User: An exposed loop phenylalanine stands out in this site on a probable molybdenum cofactor guanylyltransferase from Halalkaliarchaeum. How does the nanobody meet it?

Target: MERSCGGEPPGDVVVESILLAGGFSRRFGDREKLTAAVAGEPMVRRVARTVEPLSRRLVVSCRRAQREELAAALGATDGAKRDVPVSFAFDDRPDGGPLAGLASSVDEIGDDADATFVLGGDFPLVRTATVETLLTALGGEFGDREPVDAAVPSVDGRLQPLCAACRTDALRAAVTAVETPHNRAMLSVFDPLSVRTIPADQLPGGDSSFRNVNTPADLQEITGRIESETPDTPAGAKQ

Starting nanobody: QVQLQESGGGLVQAGGSLRLSCAASGNTFRSIVRGWYRQAPGKEREFVAAIGRVGTTYYADSVKGRFTISRDNAKNTVYLQMNSLKPEDTAVYYCASFFRRYWGQGTQVTVSS

Folding the sequences together gives this model.
């Protein structure tokens, strides 16, 4: 049983999510890859729907030049109604990388959010059940192990840092300690954190869930995979 | 604050079935995980089953295939269907919120030979 150490008792656990969307799409034919359609919808919208059922709010980290196009794709334009509100955090440094995007975003996360989920906007195959499993792992796997600061999948021994559940206070502290985030790999944010690694073959969708989109060929392949996994008939679907 | 209330416990013969319920109230915004734990006399509380908001289920090895956890998000209620009950399932069953922040008062399950 978790102890309360003075102050107000918390409510139920609150999760907010950061969508890292600030790349330049350099291998995508001079188009914004995050608004390219995947199985009939903008990729960024599909990725947002993956975290929204578990999130109080979504913070989208991007360049200012991307804001209007991403907001339209997310249905987050002025006056739009959303069950899960969206806000934007901007990092306009050239080639800043995902850690710089994270650094520009963590202050938008509420002080009362217990956990933050970080997801790259180009990971359209990650499933909501994977997000939930990673969030669950923060709390010590139902009491059998100690709580951790972060839960991160691995594919063939390689951590997937753009799909991570984190305790919000630990993440914010780790990010704040980085002096020049635009020069650092995303993995370095985890150095001061206690990390639980979960092999992707134990997660919904397995290793291929962490396939991201970098090229139009990637997009085509991933779209075909999604369409083959969501057939017209309710039973007997081929995997 | 979150309040959890268990119900459905009782006395049943070995091989029988019971269905436990856990209703949650209070500040339960987007409750993500709910779990069932149990504590037999003289033993430590142990994990039984948990379910996530989107339906991901988790079971202790000792109950797999016999117990089924489910939830109704509209009612903020989680259920534990317990089949093929054994005397070693005798315990007080507790509902717990995510990160085990809140616990119910417990409901007694007694399985007789």
């Amino acid at each position: 049983m978790e102890r309360s150490c003075g102050g107000e008792p918390p409510g139920d656990v609150v999760v907010e999510s950061i969508l890292l969307a600030g790349g330049f799409s350099r291998r995508f034919g001079d188009r914004e890859k995050l608004t390219a359609a995947v199985a009939g919808e903008p990729m960024v919208r599909r990725v947002a729907r993956t975290v929204e059922p578990l999130s109080r709010r979504l913070v989208v980290s991007c360049r200012r030049a991307q804001r209007e196009e991403l907001a339209a794709a997310l249905g987050a334009t002025d006056g739009a109604k959303r069950d899960v509100p969206v806000s934007f955090a901007f990092d306009d440094r050239p080639d800043g990388g995902p850690l710089a995007g994270l650094a520009s975003s963590v202050d938008e996360i509420g002080d009362d959010a217990d956990a933050t989920f970080v997801l790259g906007g180009d990971f359209p195959l990650v499933r909501t059940a994977t997000v939930e499993t990673l969030l669950t792992a923060l709390g010590g796997e139902f009491g059998d192990r100690e709580p951790v600061d972060a839960a991160v999948p691995s594919v063939d021994g390689r951590l997937q840092p753009l799909c991570a559940a984190c305790r919000t206070d630990a993440l914010r502290a780790a990010v704040t300690a980085v002096e020049t985030p635009h020069n650092r790999a995303m993995l370095s944010v985890f150095d001061p954190l206690s990390v639980r690694t979960i092999p992707a073959d134990q997660l919904p969708g397995g290793d291929s869930s962490f396939r991201n989109v970098n090229t139009p060929a990637d997009l085509q392949e991933i779209t075909g995979r999604i369409e083959s996994e969501t057939p017209d008939t309710p039973a007997g679907a081929k995997q | 604050q979150v309040q959890l209330q268990e119900s459905g416990g009782g006395l049943v013969q070995a091989g029988g079935s019971l269905r436990l319920s856990c209703a949650a109230s209070g500040n339960t915004f987007r409750s993500i995980v709910r779990g069932w734990y149990r504590q037999a006399p003289g033993k430590e509380r142990e994990f039984v089953a948990a379910i996530g908001r989107v339906g991901t289920t988790y079971y202790a090895d000792s109950v797999k295939g016999r117990f089924t956890i489910s939830r109704d998000n509209a009612k903020n209620t989680v259920y534990l269907q317990m089949n093929s009950l054994k005397p070693e399932d005798t315990a007080v069953y507790y509902c717990a919120s995510f990160f085990r922040r809140y616990w119910g008062q417990g409901t007694q399950v007694t399985v007789s030979s």

Reply: That residue is F142, numbering each chain sequentially rather than by an antibody scheme. Binder Y37, F47, A50, Y58 and R100 surround it. These structures and outcomes all come from computation, not from an assay.

User: Taking this design as the parent, what about V to D at position 54 with R to I at position 101?

Reply: Predicted binding is greatly reduced. In the parent, V54 in CDR2 rests against target T128 and E132, while R101 in CDR3 forms a salt bridge with target D114. The variant has no reliable placement. Charge repulsion near E132 and the missing bridge are both plausible causes.

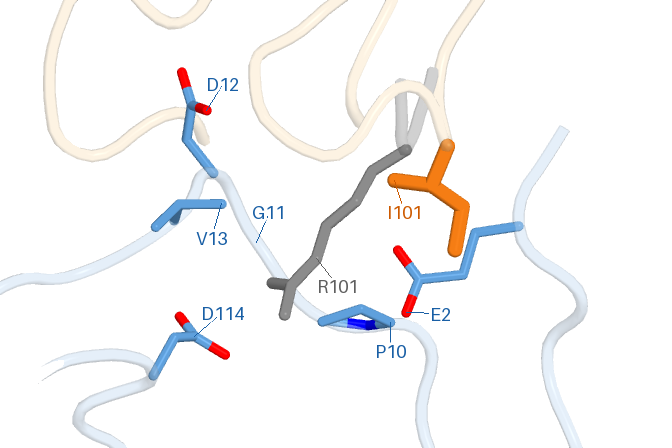
R to I at position 101 near target P10, V13 and D114, with the old side chain gray, the new one orange and target residues blue. Each close-up shows one of several predicted models, with close polar atoms joined by dashes; the text goes by what most predictions agree on, which may be fewer bonds.

User: And R to L at position 101 alone?

Reply: This also sharply reduces predicted binding, leaving the pose uncertain. Arginine lies against target P10 and V13, hydrogen-bonds to the G11 backbone and pairs with D114. Leucine offers only packing, so the polar tip probably matters.

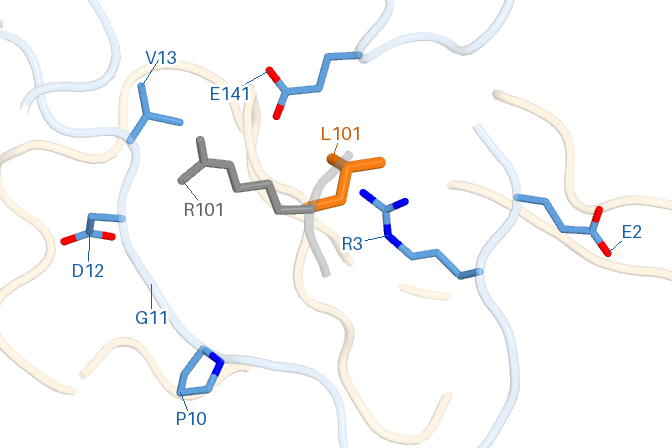
R to L at position 101, with target P10, G11, D12 and V13.

User: What about F to P at position 29 with F to H at position 98?

Reply: Predicted binding is much reduced, and no convincing complex emerges. F29 in CDR1 normally touches target R56, while F98 in CDR3 covers target V13, L135 and T136. Histidine may be too polar for that patch, or proline may distort CDR1.

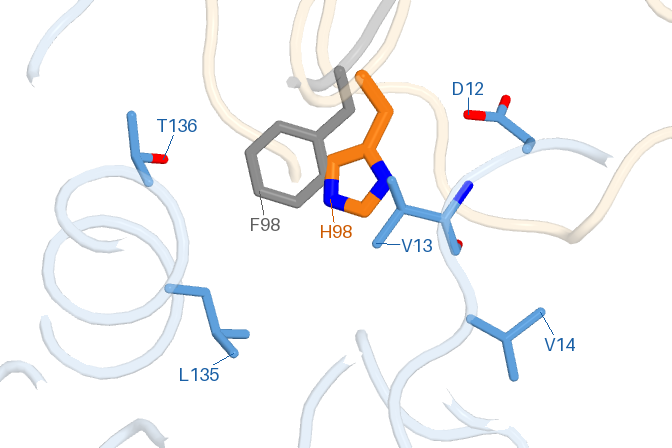
F to H at position 98, with target V13, L135 and T136.

User: T to H at position 28?

Reply: There is a large reduction in predicted binding. Either residue only grazes target D12, so local contacts don't explain it. Elsewhere, binder R34 loses its salt bridge to D12 and binder R53 its packing against target L54, suggesting an indirect effect.

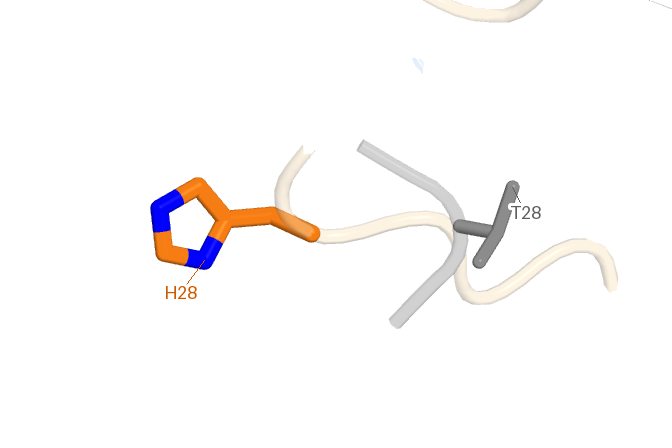
T to H at position 28.

User: How does R to K at position 53 fare?

Reply: Predicted binding is reduced. Lysine keeps this CDR2 position's contacts with target L54 and E132 and adds a hydrogen bond to the P53 backbone. Binder S31 also gains one to target D12. However, binder R30 loses its bond to the target S55 backbone, and R34 its bridge to D12, which may outweigh the gains.

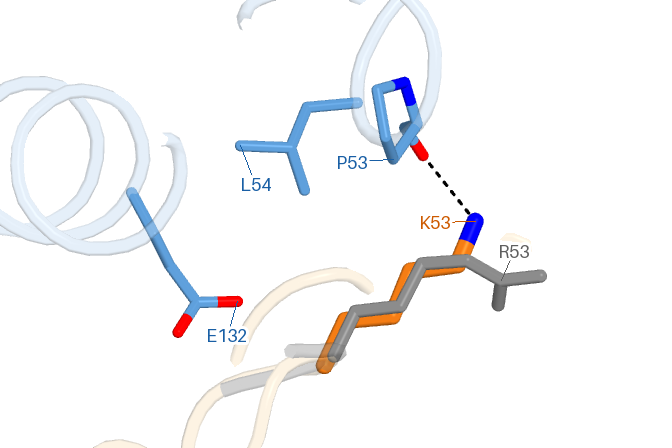
R to K at position 53, with target P53, L54 and E132.

User: I to Y at position 32, together with V to N at position 54?

Reply: The pair greatly reduces predicted binding, with no dependable pose. I32 in CDR1 fits among target V15, L54 and E132, where tyrosine may be too bulky. Asparagine could also pack less well than valine against target T128.

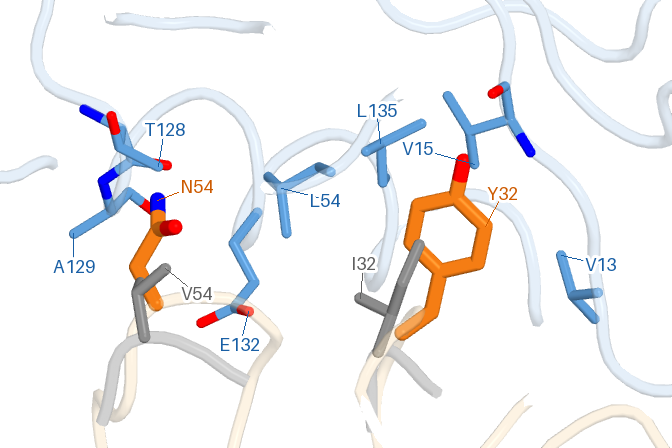
I to Y at position 32 and V to N at position 54, with target V15, L54, T128 and E132.

User: F to W at position 99, with Y to R at position 102?

Reply: Predicted binding is improved, and this variant becomes the parent. In CDR3, tryptophan retains contact with target V13, L138 and G139, trades R167 for D114 and A115, and hydrogen-bonds to the L135 backbone. Binder R102 gives up tyrosine's bond to the target P10 backbone, and R101 its bond to G11. The larger ring with its NH donor may explain the gain, but neither substitution is tested alone.

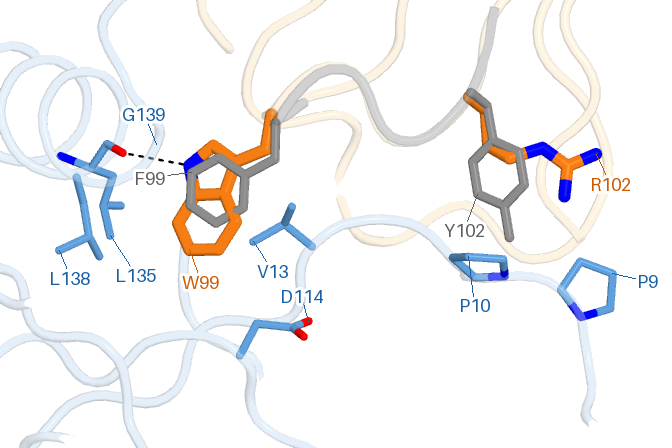
F to W at position 99 and Y to R at position 102, with target P9, P10, V13, D114 and L135.

User: On that parent, what does R to K at position 34 do?

Reply: It strongly reduces predicted binding, and the nanobody cannot be placed with confidence. R34 in CDR1 pairs with target D12. Lysine keeps the charge, so arginine's reach or its forked hydrogen-bonding group seems important.

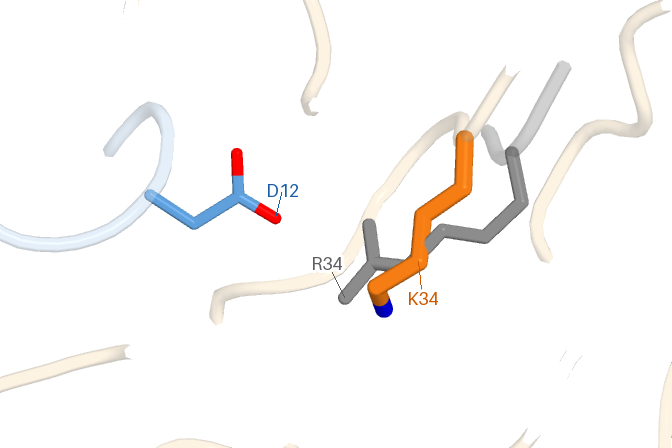
R to K at position 34, with target D12.

User: V to Y at position 33?

Reply: Predicted binding is greatly reduced. Valine only brushes target T136 and F142, whereas tyrosine hydrogen-bonds to E132 and T136 and presses against F142. But the nanobody shifts, and its F29 leaves target S55 and R56. Making room for the ring apparently costs contacts elsewhere.

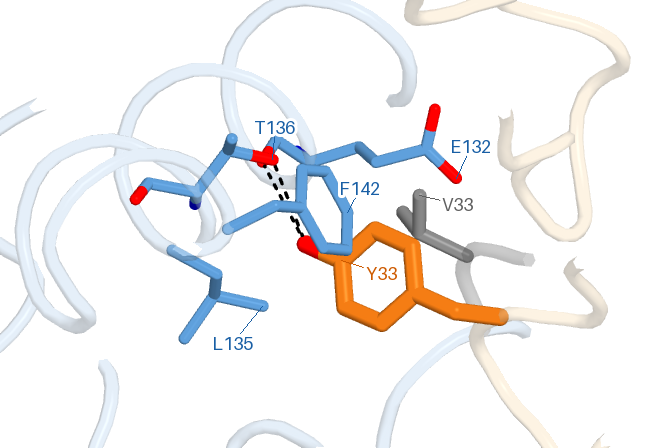
V to Y at position 33, with target E132, T136 and F142.

User: What about R to S at position 100?

Reply: The result is heavily reduced predicted binding and an unresolved pose. This CDR3 arginine lies against target F142 and hydrogen-bonds to the G139 backbone. Serine is probably too short to do both.

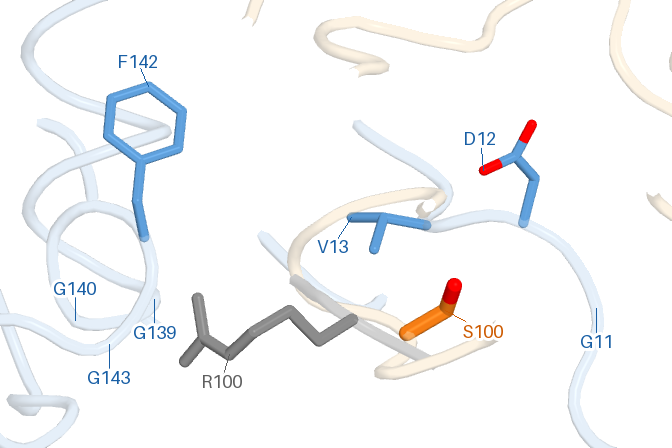
R to S at position 100, with target G139, G140, F142 and G143.

User: R to N at position 34, plus Y to F at position 58?

Reply: Predicted binding is again much reduced. Asparagine loses the bridge to target D12, while phenylalanine in CDR2 keeps touching target F142 but cannot hydrogen-bond to T133. The binder also moves. The earlier lysine result makes position 34 the likelier cause, without clearing position 58.

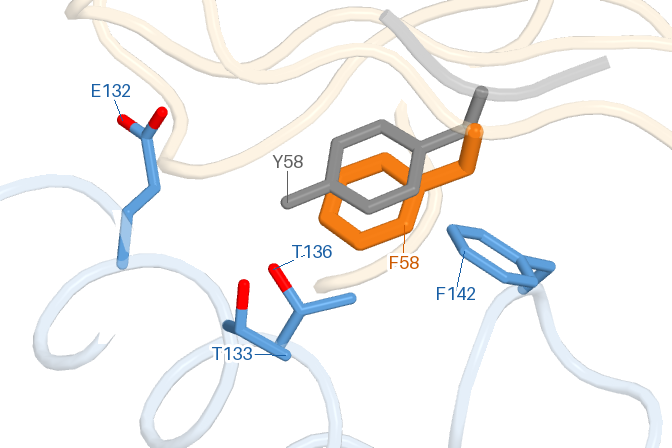
Y to F at position 58, with target T133, T136 and F142.

User: F to V at position 29?

Reply: Predicted binding is essentially unchanged, and the parent stays. Valine gives up the ring's contacts with target V14, S55 and R56, while binder T56 regains a hydrogen bond to target E132. Either that compensates or the ring contributes little.

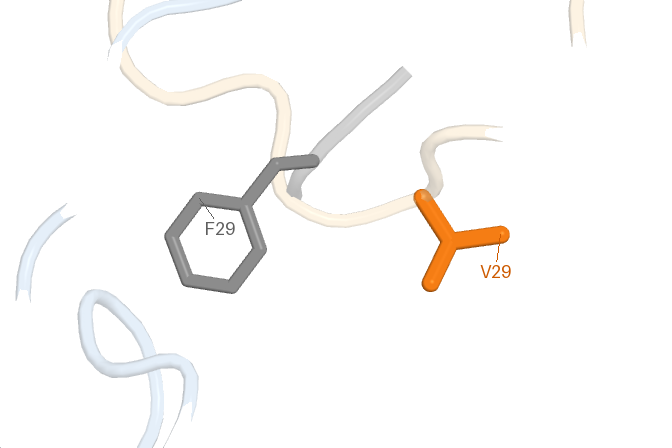
F to V at position 29.

User: And Y to A at position 58?

Reply: This substitution improves predicted binding and is carried into the new parent. Alanine loses the hydrogen bond to target T133 but still touches F142, and binder R100 now reaches target G143. Removing bulk may let that target loop settle more snugly.

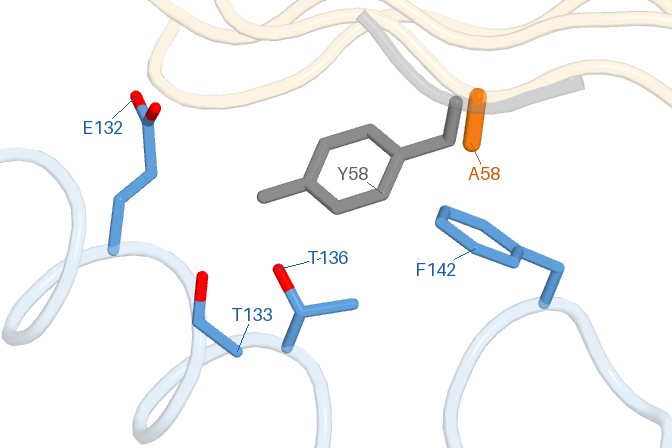
Y to A at position 58, with target T133, T136 and F142.

User: T to I at position 28, with R to D at position 102?

Reply: Together they sharply reduce predicted binding. Neither new residue holds a contact, so position 102 no longer leans on target P9. The binder shifts, pulling F29 off target V14, S55 and R56. Aspartate may suit this acidic region poorly, or replacing T28 may disturb CDR1.

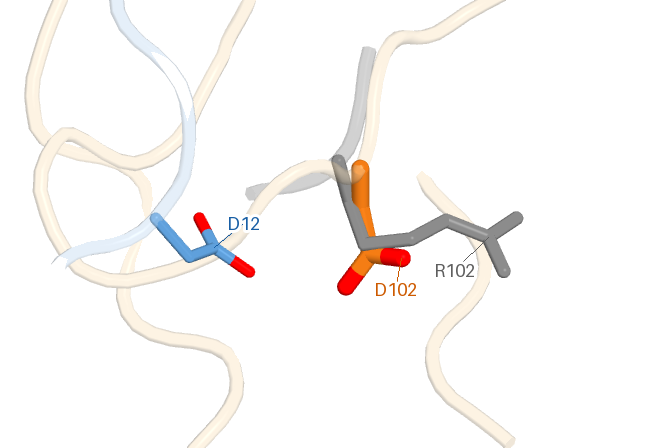
R to D at position 102, with target D12.

User: S to K at position 31, with R to W at position 53?

Reply: Predicted binding is reduced by a wide margin. Lysine finds no stable partner, and tryptophan keeps the backbone hydrogen bond to target E132 but loses the packing against L54. Binder R30 also lets go of target S55 and D83. Either substitution could be unsettling CDR1.

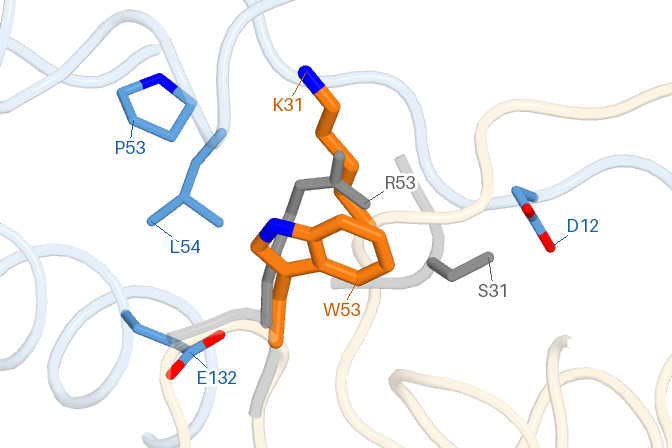
S to K at position 31 and R to W at position 53, with target D12, P53, L54 and E132.

User: Which design is best overall?

Reply: The one carrying Y to A at position 58, F to W at position 99 and Y to R at position 102. Its predicted binding is greatly improved over the start, and its interface is modelled with confidence.

Its sequence: QVQLQESGGGLVQAGGSLRLSCAASGNTFRSIVRGWYRQAPGKEREFVAAIGRVGTTAYADSVKGRFTISRDNAKNTVYLQMNSLKPEDTAVYYCASFWRRRWGQGTQVTVSS

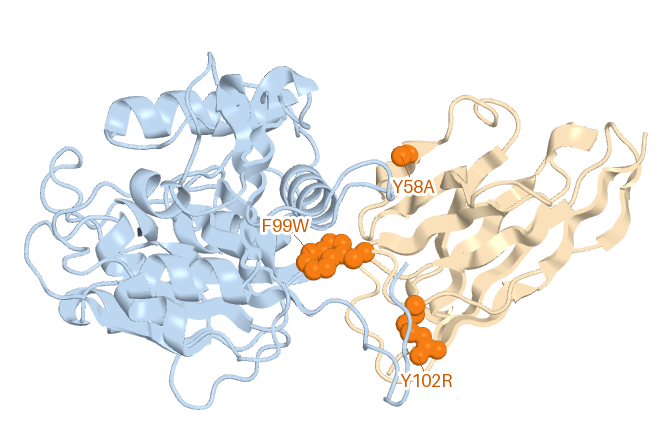
The whole final complex, with the target pale blue, the binder pale orange and side chains that differ from the start as orange spheres.

User: So what does this target want from a binder?

Reply: The predictions favor enclosing target F142 with binder Y37, F47, A50 and the long R100, alongside a small residue at position 58. They favor aromatic rings at binder positions 98 and 99 over target V13, L135 and L138, and aliphatic I32 and V54 near target E132, though the evidence for these four comes from paired substitutions.

Arginines appear to anchor the interface: binder R34 against target D12, R101 against D114, and R53 against L54. Binder position 29 tolerates valine. The predictions argue against replacing those arginines, even with lysine at 34 or 53, against changing T28, and against a bulky ring at position 33, where new contacts come at the expense of the overall fit.